The surface this binder covers is a mixed one. Helices supply M4, R9, E13, R16 and F17, strands add L104, I123, P124 and L125, and loops contribute L5, I71, E72 and Y76. Greasy patches therefore lie beside charged side chains. The target is a pyridoxamine 5'-phosphate oxidase putative domain-containing protein from Gammaproteobacteria, and the binder is a nanobody.

Every structure and every effect on binding described here is computed, from the way a structure prediction model scores the interface, and none is measured. Whether any of these designs really binds is unknown.

Target sequence: MSEMLSIDRLRAESARFGTSPYLLTQGNDGRPHAVAVSIEWQGDRILTRTGTRSVANADARPLLSLLWPPIEAGGYSLIVDGDGCVIGSGADARISVTPTRGVLHRPDTSAASAARGCGSDCIPLLS

Starting nanobody: QVQLQESGGGLVQPGGSLRLSCAASGTEGPLPHMGWYRQAPGKERELVASITFEDDTNYAESVEGRFTISRDNVKNTLYLQMNSLKPEDTAMYYCRDIVFGSWGQGTQVTVSS

Predicted structure:
């Protein structure tokens, strides 16, 4: 297994996908909440501005994800799981995300993909 | 922005060998999924071989056993070792960053007696 899984590799790939992913948070009713956000990296964390529902969700349930859709049809999505922490208050509130997992993902029905335990074509960047 | 530069193409007799190189610049370390494609006159580009930064490889049936894809993480370079070349391997060969879909300019391989 390659020793290239790292936050630095994740940051490098994230930069190529751009700064406009979707933030996925958990509401109290168990329904995923998804909103488009702008992000920036500061060190090993991802900062994002978002509305009051996403902030409340992250404060109550800090396990969250970021999703960058594919650049072209059939391409890879970038999926980052992380721990959220709300910084600041009121209109200045931000969510700081510490990534814990990052993966490039696209659908794949081959037997080789199933054997990798992903059920799809995936390339880990951080685990 | 990643830039890809191929080299190593040329004219070779059947049964001969060539090694193609693709230098990647504008990136911090190895790209997650890269590949070689080829396009013969009048045909669509086709995947020849691909490799992930975890060294998972895939080969087209027509080249398996004859071609070997590899990479050098220090030089940030992708290679294609082509052995036992046949006239049907004649094509323009392209390096590709598969995750983002970007291509190099291509290098011509011509196999003829």
């Amino acid at each position: 297994m390659s020793e290239m899984l790292s936050i630095d590799r994740l940051r490098a790939e994230s930069a190529r996908f751009g700064t406009s992913p979707y933030l996925l948070t958990q509401g109290n009713d168990g329904r995923p909440h998804a909103v488009a956000v702008s992000i920036e990296w500061q060190g090993d964390r991802i900062l994002t501005r978002t509305g009051t529902r996403s902030v409340a969700n992250a404060d109550a349930r800090p396990l969250l994800s970021l999703l960058w859709p594919p650049i072209e049809a059939g391409g890879y999505s970038l999926i980052v799981d992380g721990d959220g922490c709300v910084i600041g208050s009121g209109a200045d509130a931000r969510i700081s995300v510490t990534p814990t997992r990052g993966v490039l993902h696209r659908p794949d029905t081959s037997a080789a993909s199933a054997a990798r335990g992903c059920g799809s074509d995936c390339i880990p960047l951080l685990s | 922005q990643v830039q890809l530069q191929e080299s190593g193409g040329g004219l070779v007799q059947p049964g001969g060998s060539l090694r193609l190189s693709c230098a990647a610049s504008g990136t911090e370390g190895p790209l997650p999924h890269m590949g070689w494609y080829r396009q013969a006159p009048g045909k669509e580009r086709e995947l020849v071989a691909s490799i992930t930064f975890e060294d998972d490889t895939n080969y087209a049936e027509s080249v398996e056993g004859r071609f070997t894809i590899s990479r050098d993480n220090v030089k940030n370079t992708l290679y294609l070792q082509m052995n036992s070349l046949k006239p049907e391997d004649t094509a323009m060969y392209y390096c590709r960053d598969i995750v983002f879909g970007s291509w190099g300019q291509g290098t011509q391989v011509t196999v003829s007696s």

Nanobody residues are numbered sequentially along the chain. In the starting model, CDR1 places P30 on target M4, P32 against E13, L104 and I123, and H33 beside I123 with a hydrogen bond to Y76. In CDR2, F53 covers M4, L5, R9, I123 and L125, while E54 meets P124. In CDR3, R96 and D97 form salt bridges with E72 and R16, and V99 and F100 sit on the greasy surface nearby. This is the first incumbent, and each variant is compared with the incumbent of its moment.

## V99F

Q: V99, in CDR3, nestles against target F17, Y76 and L104. What happens when edit V99F puts a large aromatic ring there?

A: Predicted affinity decreases sharply, and the incumbent stays. The model no longer places the binder with confidence, so there are no new contacts to read. A likely reason is size: phenylalanine is much bulkier than valine, and the space beside these three residues may not accommodate it.

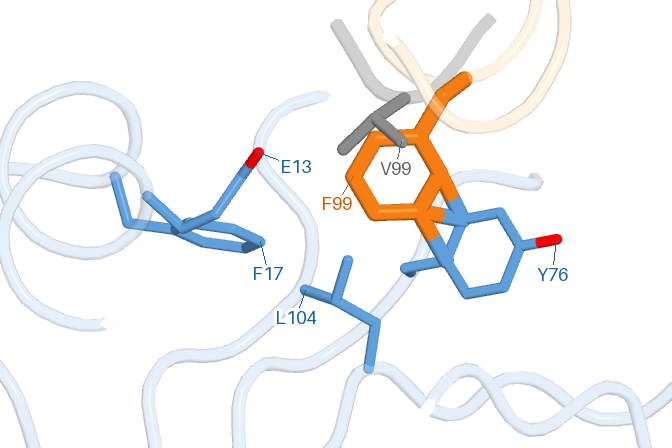
V99F in close-up, with the old side chain in gray, the new one in orange and target residues E13, F17, Y76 and L104 in blue. Each close-up shows one of several predicted models, with close polar atoms joined by dashes; the text counts only contacts that most of the models share.

## F100Y

Q: Next door in CDR3, F100 lies against target R16, F17 and I71. Does F100Y, which keeps the ring and adds a hydroxyl, change the picture?

A: Hardly. The modelled interface holds level, and the incumbent stays. Y100 still rests on R16 and I71 but no longer on F17. The two side chains are similar in size and both aromatic, which probably explains the small effect.

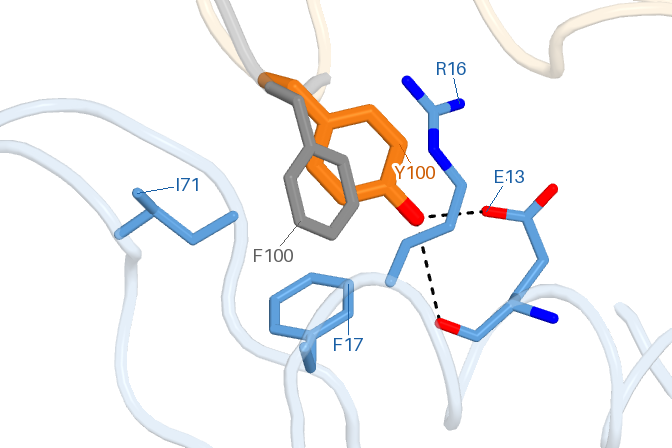
F100Y in close-up, with target residues R16, F17, I71 and E13.

## G29Y

Q: G29, in CDR1, has no side chain and makes no steady contact with the target. What does G29Y do by placing a large aromatic residue there?

A: The modelled interface improves, and G29Y is carried into the new incumbent. Y29 now lies against E3, D8, R9 and A12 of the target. The gain plausibly comes from a broad side chain covering surface that glycine left bare.

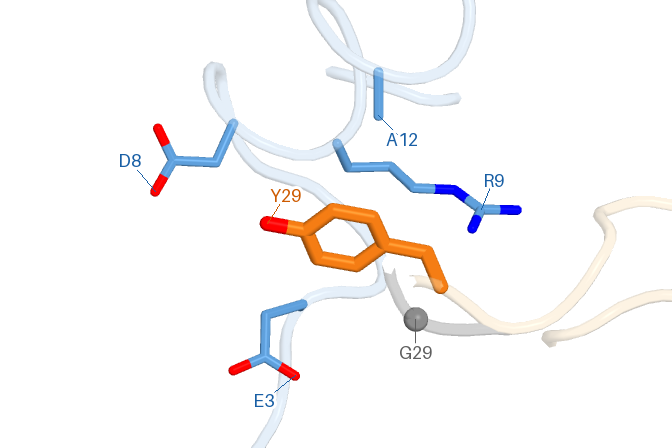
G29Y in close-up, with target residues E3, D8, R9 and A12.

## E54V

Q: E54, in CDR2, makes only light contact with target L5 and P124. Would E54V, which trades a charge for a small greasy side chain, suit these neighbors better?

A: Predicted affinity is essentially unchanged, so the incumbent remains. V54 has no steady contact with the target at all. Since E54 had so little hold to begin with, there was probably not much to lose.

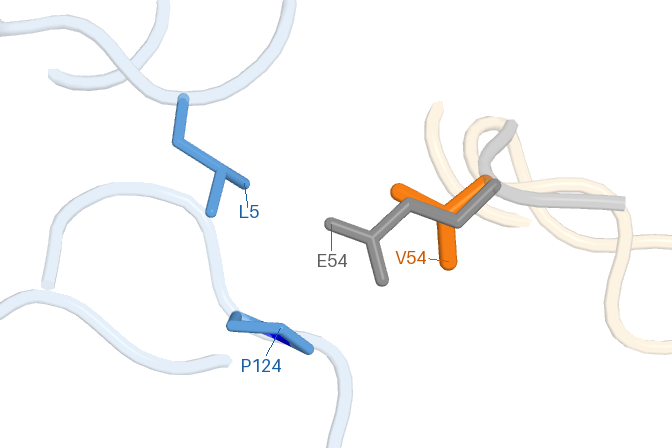
E54V in close-up, with target residues L5 and P124.

## D97A

Q: In CDR3, D97 forms a salt bridge with target R16. What does D97A cost, or save, by removing the acid?

A: The modelled interface deteriorates severely, and the incumbent is kept. The binder loses its confident placement, so no replacement contacts can be described. Alanine carries no charge and cannot answer R16, and the loss of that pairing is the likeliest cause.

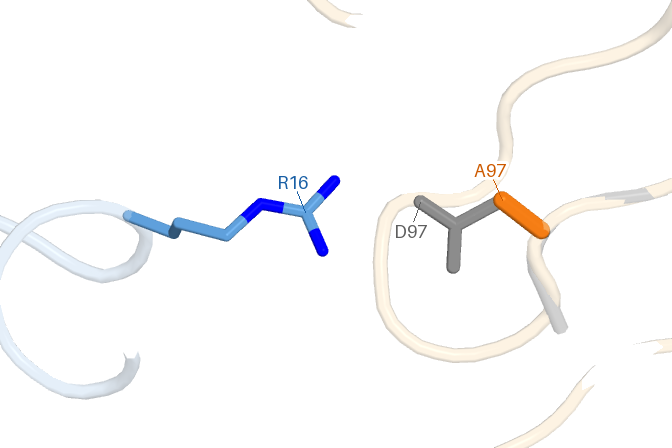
D97A in close-up, the variant laid onto the earlier design's pose, with target residue R16.

## Y29H

Q: Y29, now part of the incumbent's CDR1, touches target E3, D8, R9 and A12. Can the smaller, more polar ring of Y29H do the same job?

A: About as well, it seems: predicted affinity neither rises nor falls appreciably, and Y29 stays. H29 keeps R9 and A12 but loses E3 and D8. The ring resting on R9 and A12 may be the part that matters most.

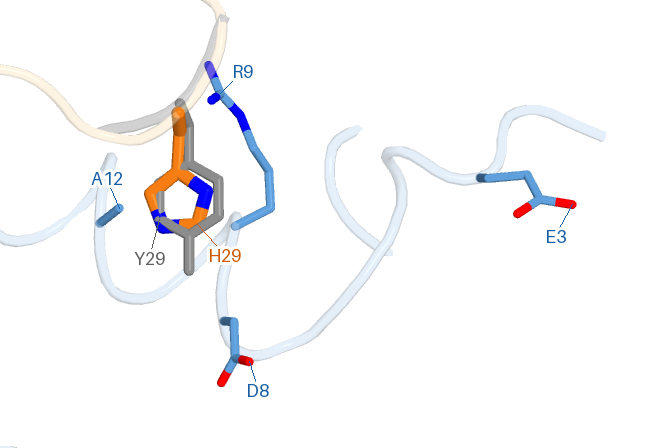
Y29H in close-up, with target residues E3, D8, R9 and A12.

## V99M

Q: Back at V99, which still sits against target F17, Y76 and L104, the edit is V99M. Does a long, flexible, greasy side chain fit there?

A: Predicted affinity falls by a large margin, and the incumbent is unchanged. Again the model finds no placement it trusts. Methionine is not aromatic but, like phenylalanine, it is larger than valine, so limited room is a reason that fits both edits.

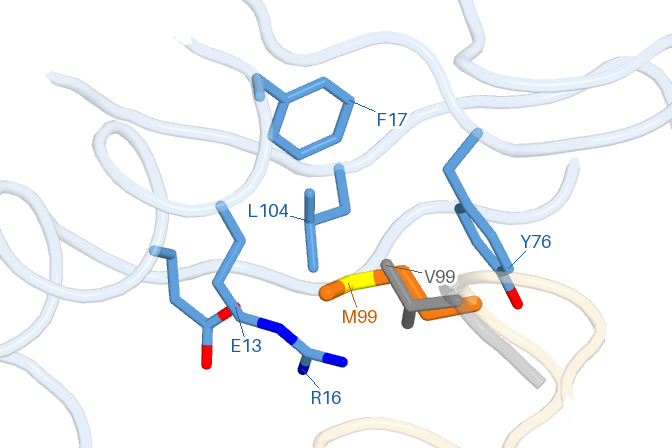
V99M in close-up, with target residues E13, R16, F17, Y76 and L104.

## P30V

Q: P30, in CDR1, makes a hydrogen bond to target R9 through its backbone. What follows from P30V, which changes the side chain but leaves a backbone in place?

A: A steep predicted loss of affinity, so P30 is retained. The variant has no reliable pose, and the fate of the hydrogen bond cannot be read. Proline's ring restricts the backbone in a way valine does not, so a looser loop is one possible reason.

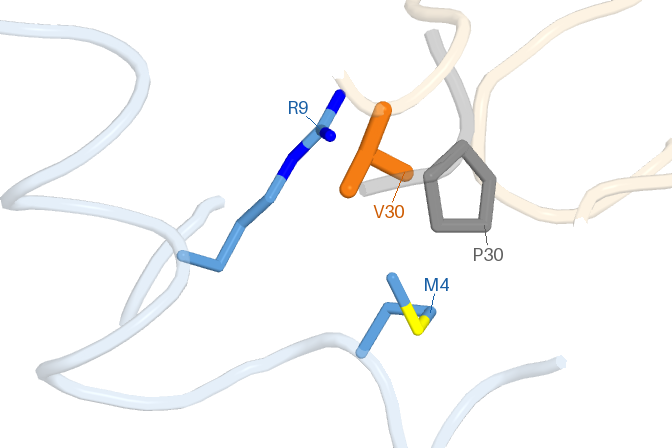
P30V in close-up, with target residues M4 and R9.

## D55I

Q: D55, in CDR2, has no steady contact with the target. Does it matter if D55I turns this acid into a greasy, branched residue?

A: It does: predicted affinity increases, and D55I joins G29Y in the new incumbent. Yet I55 makes no steady target contact either. The contacts do not explain this gain, and it is safer to leave the cause open.

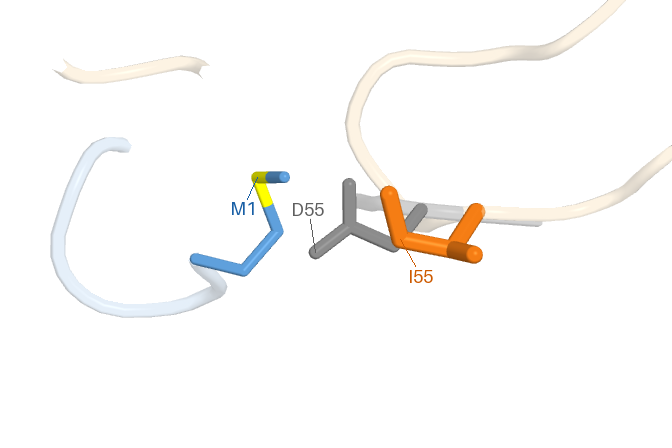
D55I in close-up, with target residue M1.

## E54K

Q: E54 now grazes target M1 and P124. What does E54K do by reversing the charge?

A: The modelled interface stays where it was, and so does the incumbent. K54 brushes only L5, while P32 in CDR1 picks up a contact with R9. With such slight contact before and after, the sign of the charge appears to count for little here.

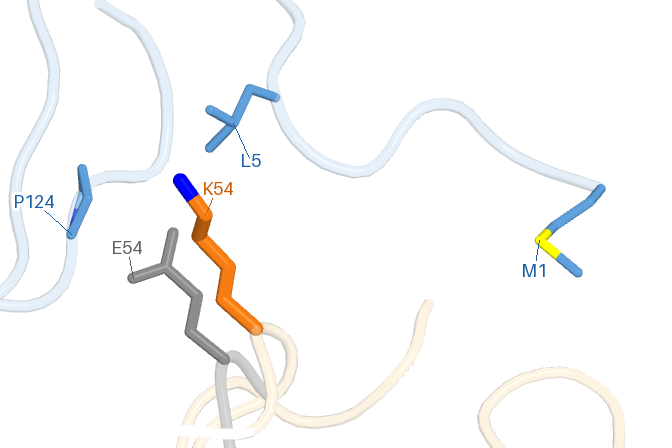
E54K in close-up, with target residues M1, L5 and P124.

## F100L

Q: F100, in CDR3, currently rests on target R16 and I71. How does F100L compare, keeping the side chain greasy but giving up the ring?

A: The modelled interface improves greatly, and F100L enters the new incumbent beside G29Y and D55I. L100 lies against R16 and F17, exchanging I71 for F17. Leucine's smaller, flexible side chain may suit this spot better, though a swap of one neighbor does not account for so large a gain.

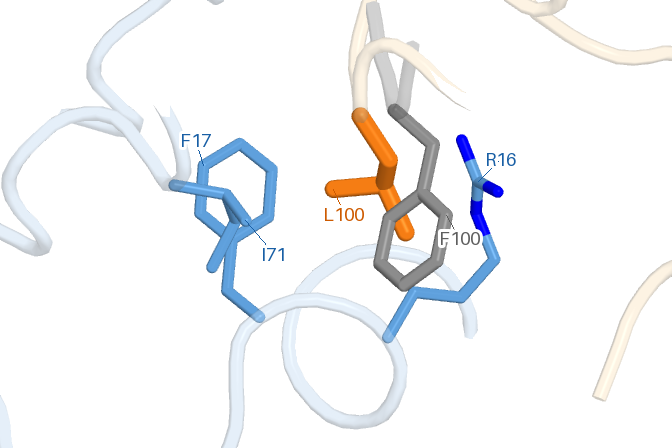
F100L in close-up, with target residues R16, F17 and I71.

## R96S

Q: R96, in CDR3, holds a salt bridge with target E72. Can the small, uncharged side chain of R96S stand in for it?

A: Predicted affinity decreases, so R96 stays. S96 has no steady contact with the target. Serine is too short and has no charge to pair with E72, which is the probable reason for the loss.

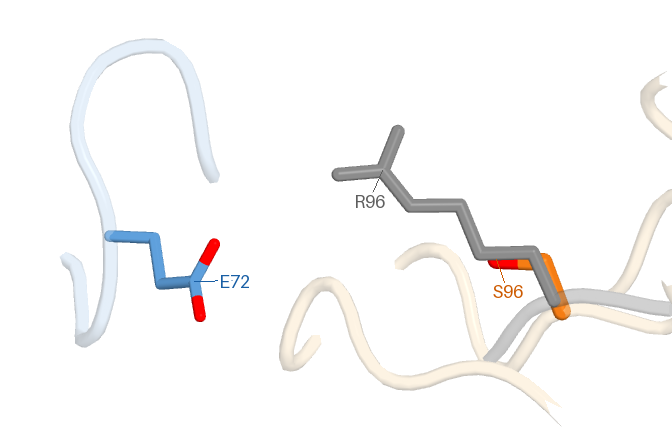
R96S in close-up, with target residue E72.

## Y29P

Q: Y29 now covers target D8, R9 and A12. What if Y29P replaces the aromatic ring with proline's compact one?

A: The modelled interface deteriorates, and the incumbent keeps its tyrosine. P29 retains only A12. Proline is smaller and not aromatic, so it likely covers too little of this surface.

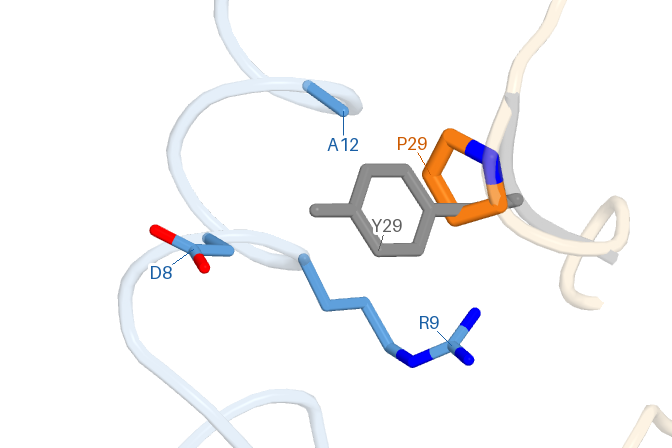
Y29P in close-up, with target residues D8, R9 and A12.

## E54F

Q: E54 makes faint contact with target M1, M4 and L5. Would E54F, a big greasy ring among greasy neighbors, find more to hold?

A: It does find more, but predicted affinity stays flat and the incumbent stands. F54 settles against M1, M4, L5 and P124. The added contacts do not explain the lack of benefit; perhaps they are offset by costs the contacts do not show.

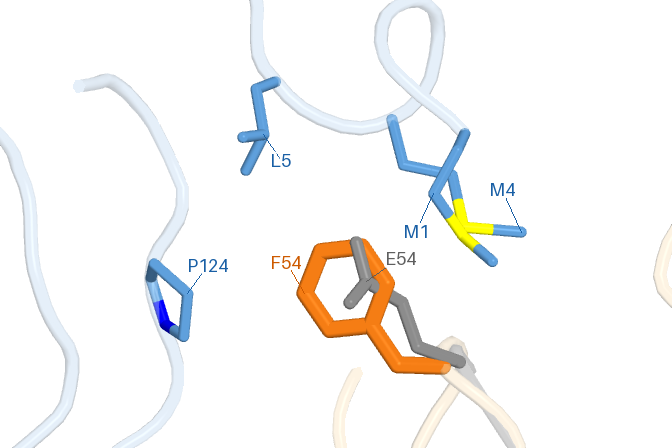
E54F in close-up, with target residues M1, M4, L5 and P124.

## Y29R

Q: At Y29, which rests on target D8, R9 and A12, Y29R offers length and a positive charge. Does the acid at D8 reward it?

A: R29 does form a salt bridge with D8, yet the modelled interface gets worse, and Y29 remains. The arginine also lies against R9, but A12 is lost, and P30 gives up its contact with M4. Placing a positive charge near R9, which is also positive, may cancel some of what D8 provides.

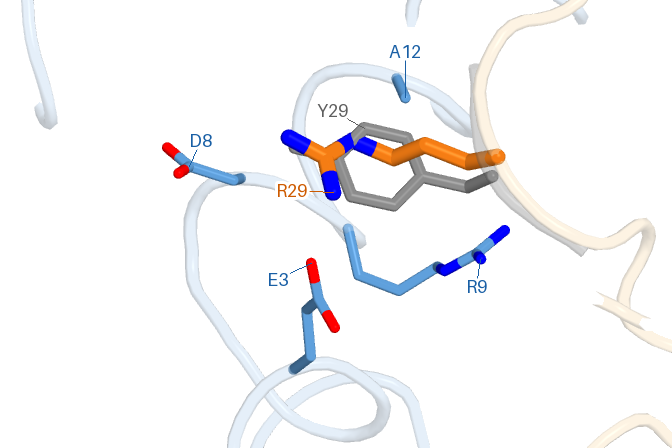
Y29R in close-up, with target residues E3, D8, R9 and A12.

## G101Y

Q: G101, at the end of the CDR3 contact region, only skims target E72. What does G101Y change by adding a large ring?

A: Predicted affinity declines, and glycine is kept. Y101 sits more fully on E72, and P32 gains a contact with R9. Those are gains on paper, so the contacts do not explain the decline. One guess is that a bulky side chain strains a loop that glycine lets bend freely.

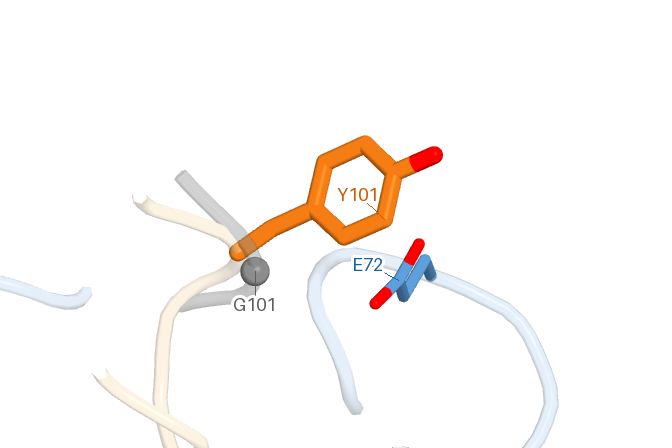
G101Y in close-up, with target residue E72.

## Y29D

Q: Y29 still covers target D8, R9 and A12. How does the short, acidic side chain of Y29D fare in its place?

A: Worse, by the model's reckoning: predicted affinity drops and the incumbent is unchanged. D29 has only faint contact with M1, R9 and A12, and P30 loses M4. Aspartate is too small to cover what tyrosine covered, and its negative charge is a poor match for D8.

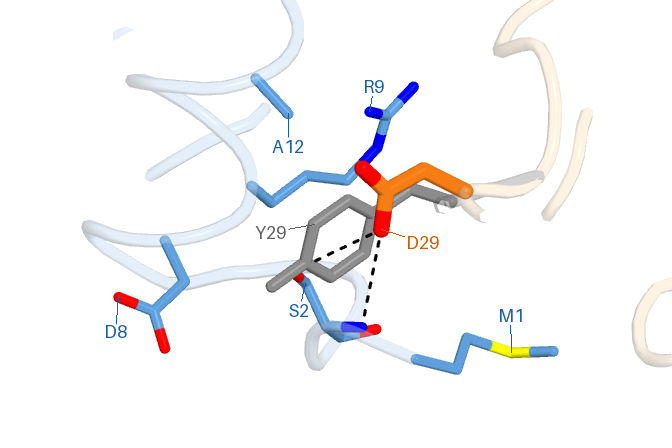
Y29D in close-up, with target residues M1, S2, D8, R9 and A12.

## G101R

Q: G101 lightly touches target E72, an acid. Does G101R, with its long, positive side chain, make use of that?

A: The modelled interface weakens, so G101 stays. R101 reaches E72, G74 and G75, and its side chain hydrogen-bonds to the backbone of A73. But it also comes close to R106, another positive charge, and R96 loses its salt bridge with E72. The new arginine probably disturbs a pairing that was already in place.

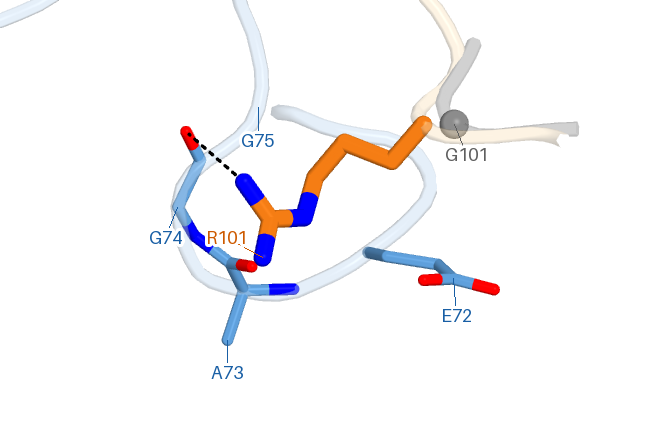
G101R in close-up, with target residues E72, A73, G74 and G75.

## The overall best

The last incumbent is the best design overall. It carries G29Y, D55I and F100L, and its predicted affinity is far above that of the starting nanobody, with a confidently modelled interface.

Final nanobody: QVQLQESGGGLVQPGGSLRLSCAASGTEYPLPHMGWYRQAPGKERELVASITFEIDTNYAESVEGRFTISRDNVKNTLYLQMNSLKPEDTAMYYCRDIVLGSWGQGTQVTVSS

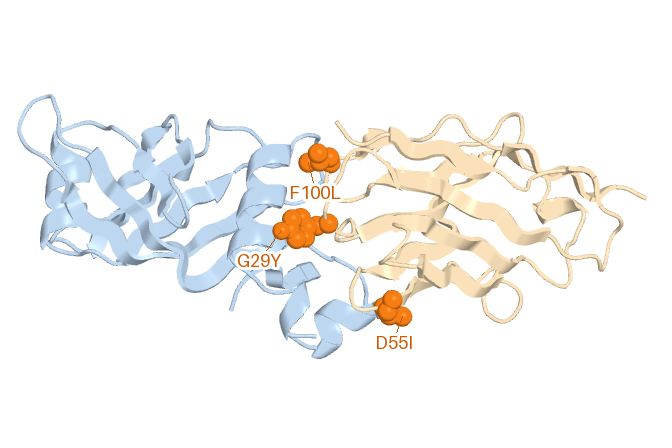
The whole final complex, with the target in pale blue, the binder in pale orange and the changed side chains as orange spheres.

## What this target wants from a binder

The predictions favor a CDR3 that meets charge with charge and keeps its greasy side chains modest. D97 should stay acidic to face R16, and R96 should stay positive to face E72; removing either charge is predicted to hurt, D97 most. V99 needs a small greasy side chain, since both larger ones tried there fail badly. At position 100, leucine is strongly favored over phenylalanine, while tyrosine merely matched phenylalanine in an earlier background. G101 is best left as glycine: both large replacements lose ground even while touching more of the target.

In CDR1, position 29 favors an aromatic ring over D8, R9 and A12. Tyrosine and histidine score alike, while proline, arginine and aspartate fall behind. P30 should remain proline, at least in preference to valine. P32 and H33 hold their places in the final model, but no edit tests them.

In CDR2, F53 covers M4, R9, I123 and L125 and is likewise untested. Position 54 tolerates acidic, basic, small greasy and aromatic side chains alike, so it offers little leverage. Isoleucine is favored over aspartate at position 55, for reasons the contacts leave unclear.

What to avoid, then, is bulk at V99 and G101, loss of the charges at R96 and D97, and a new positive charge near R9 or R106. More contact is not by itself a sign of a better design: E54F gains neighbors without benefit, and G101R gains them at a predicted cost.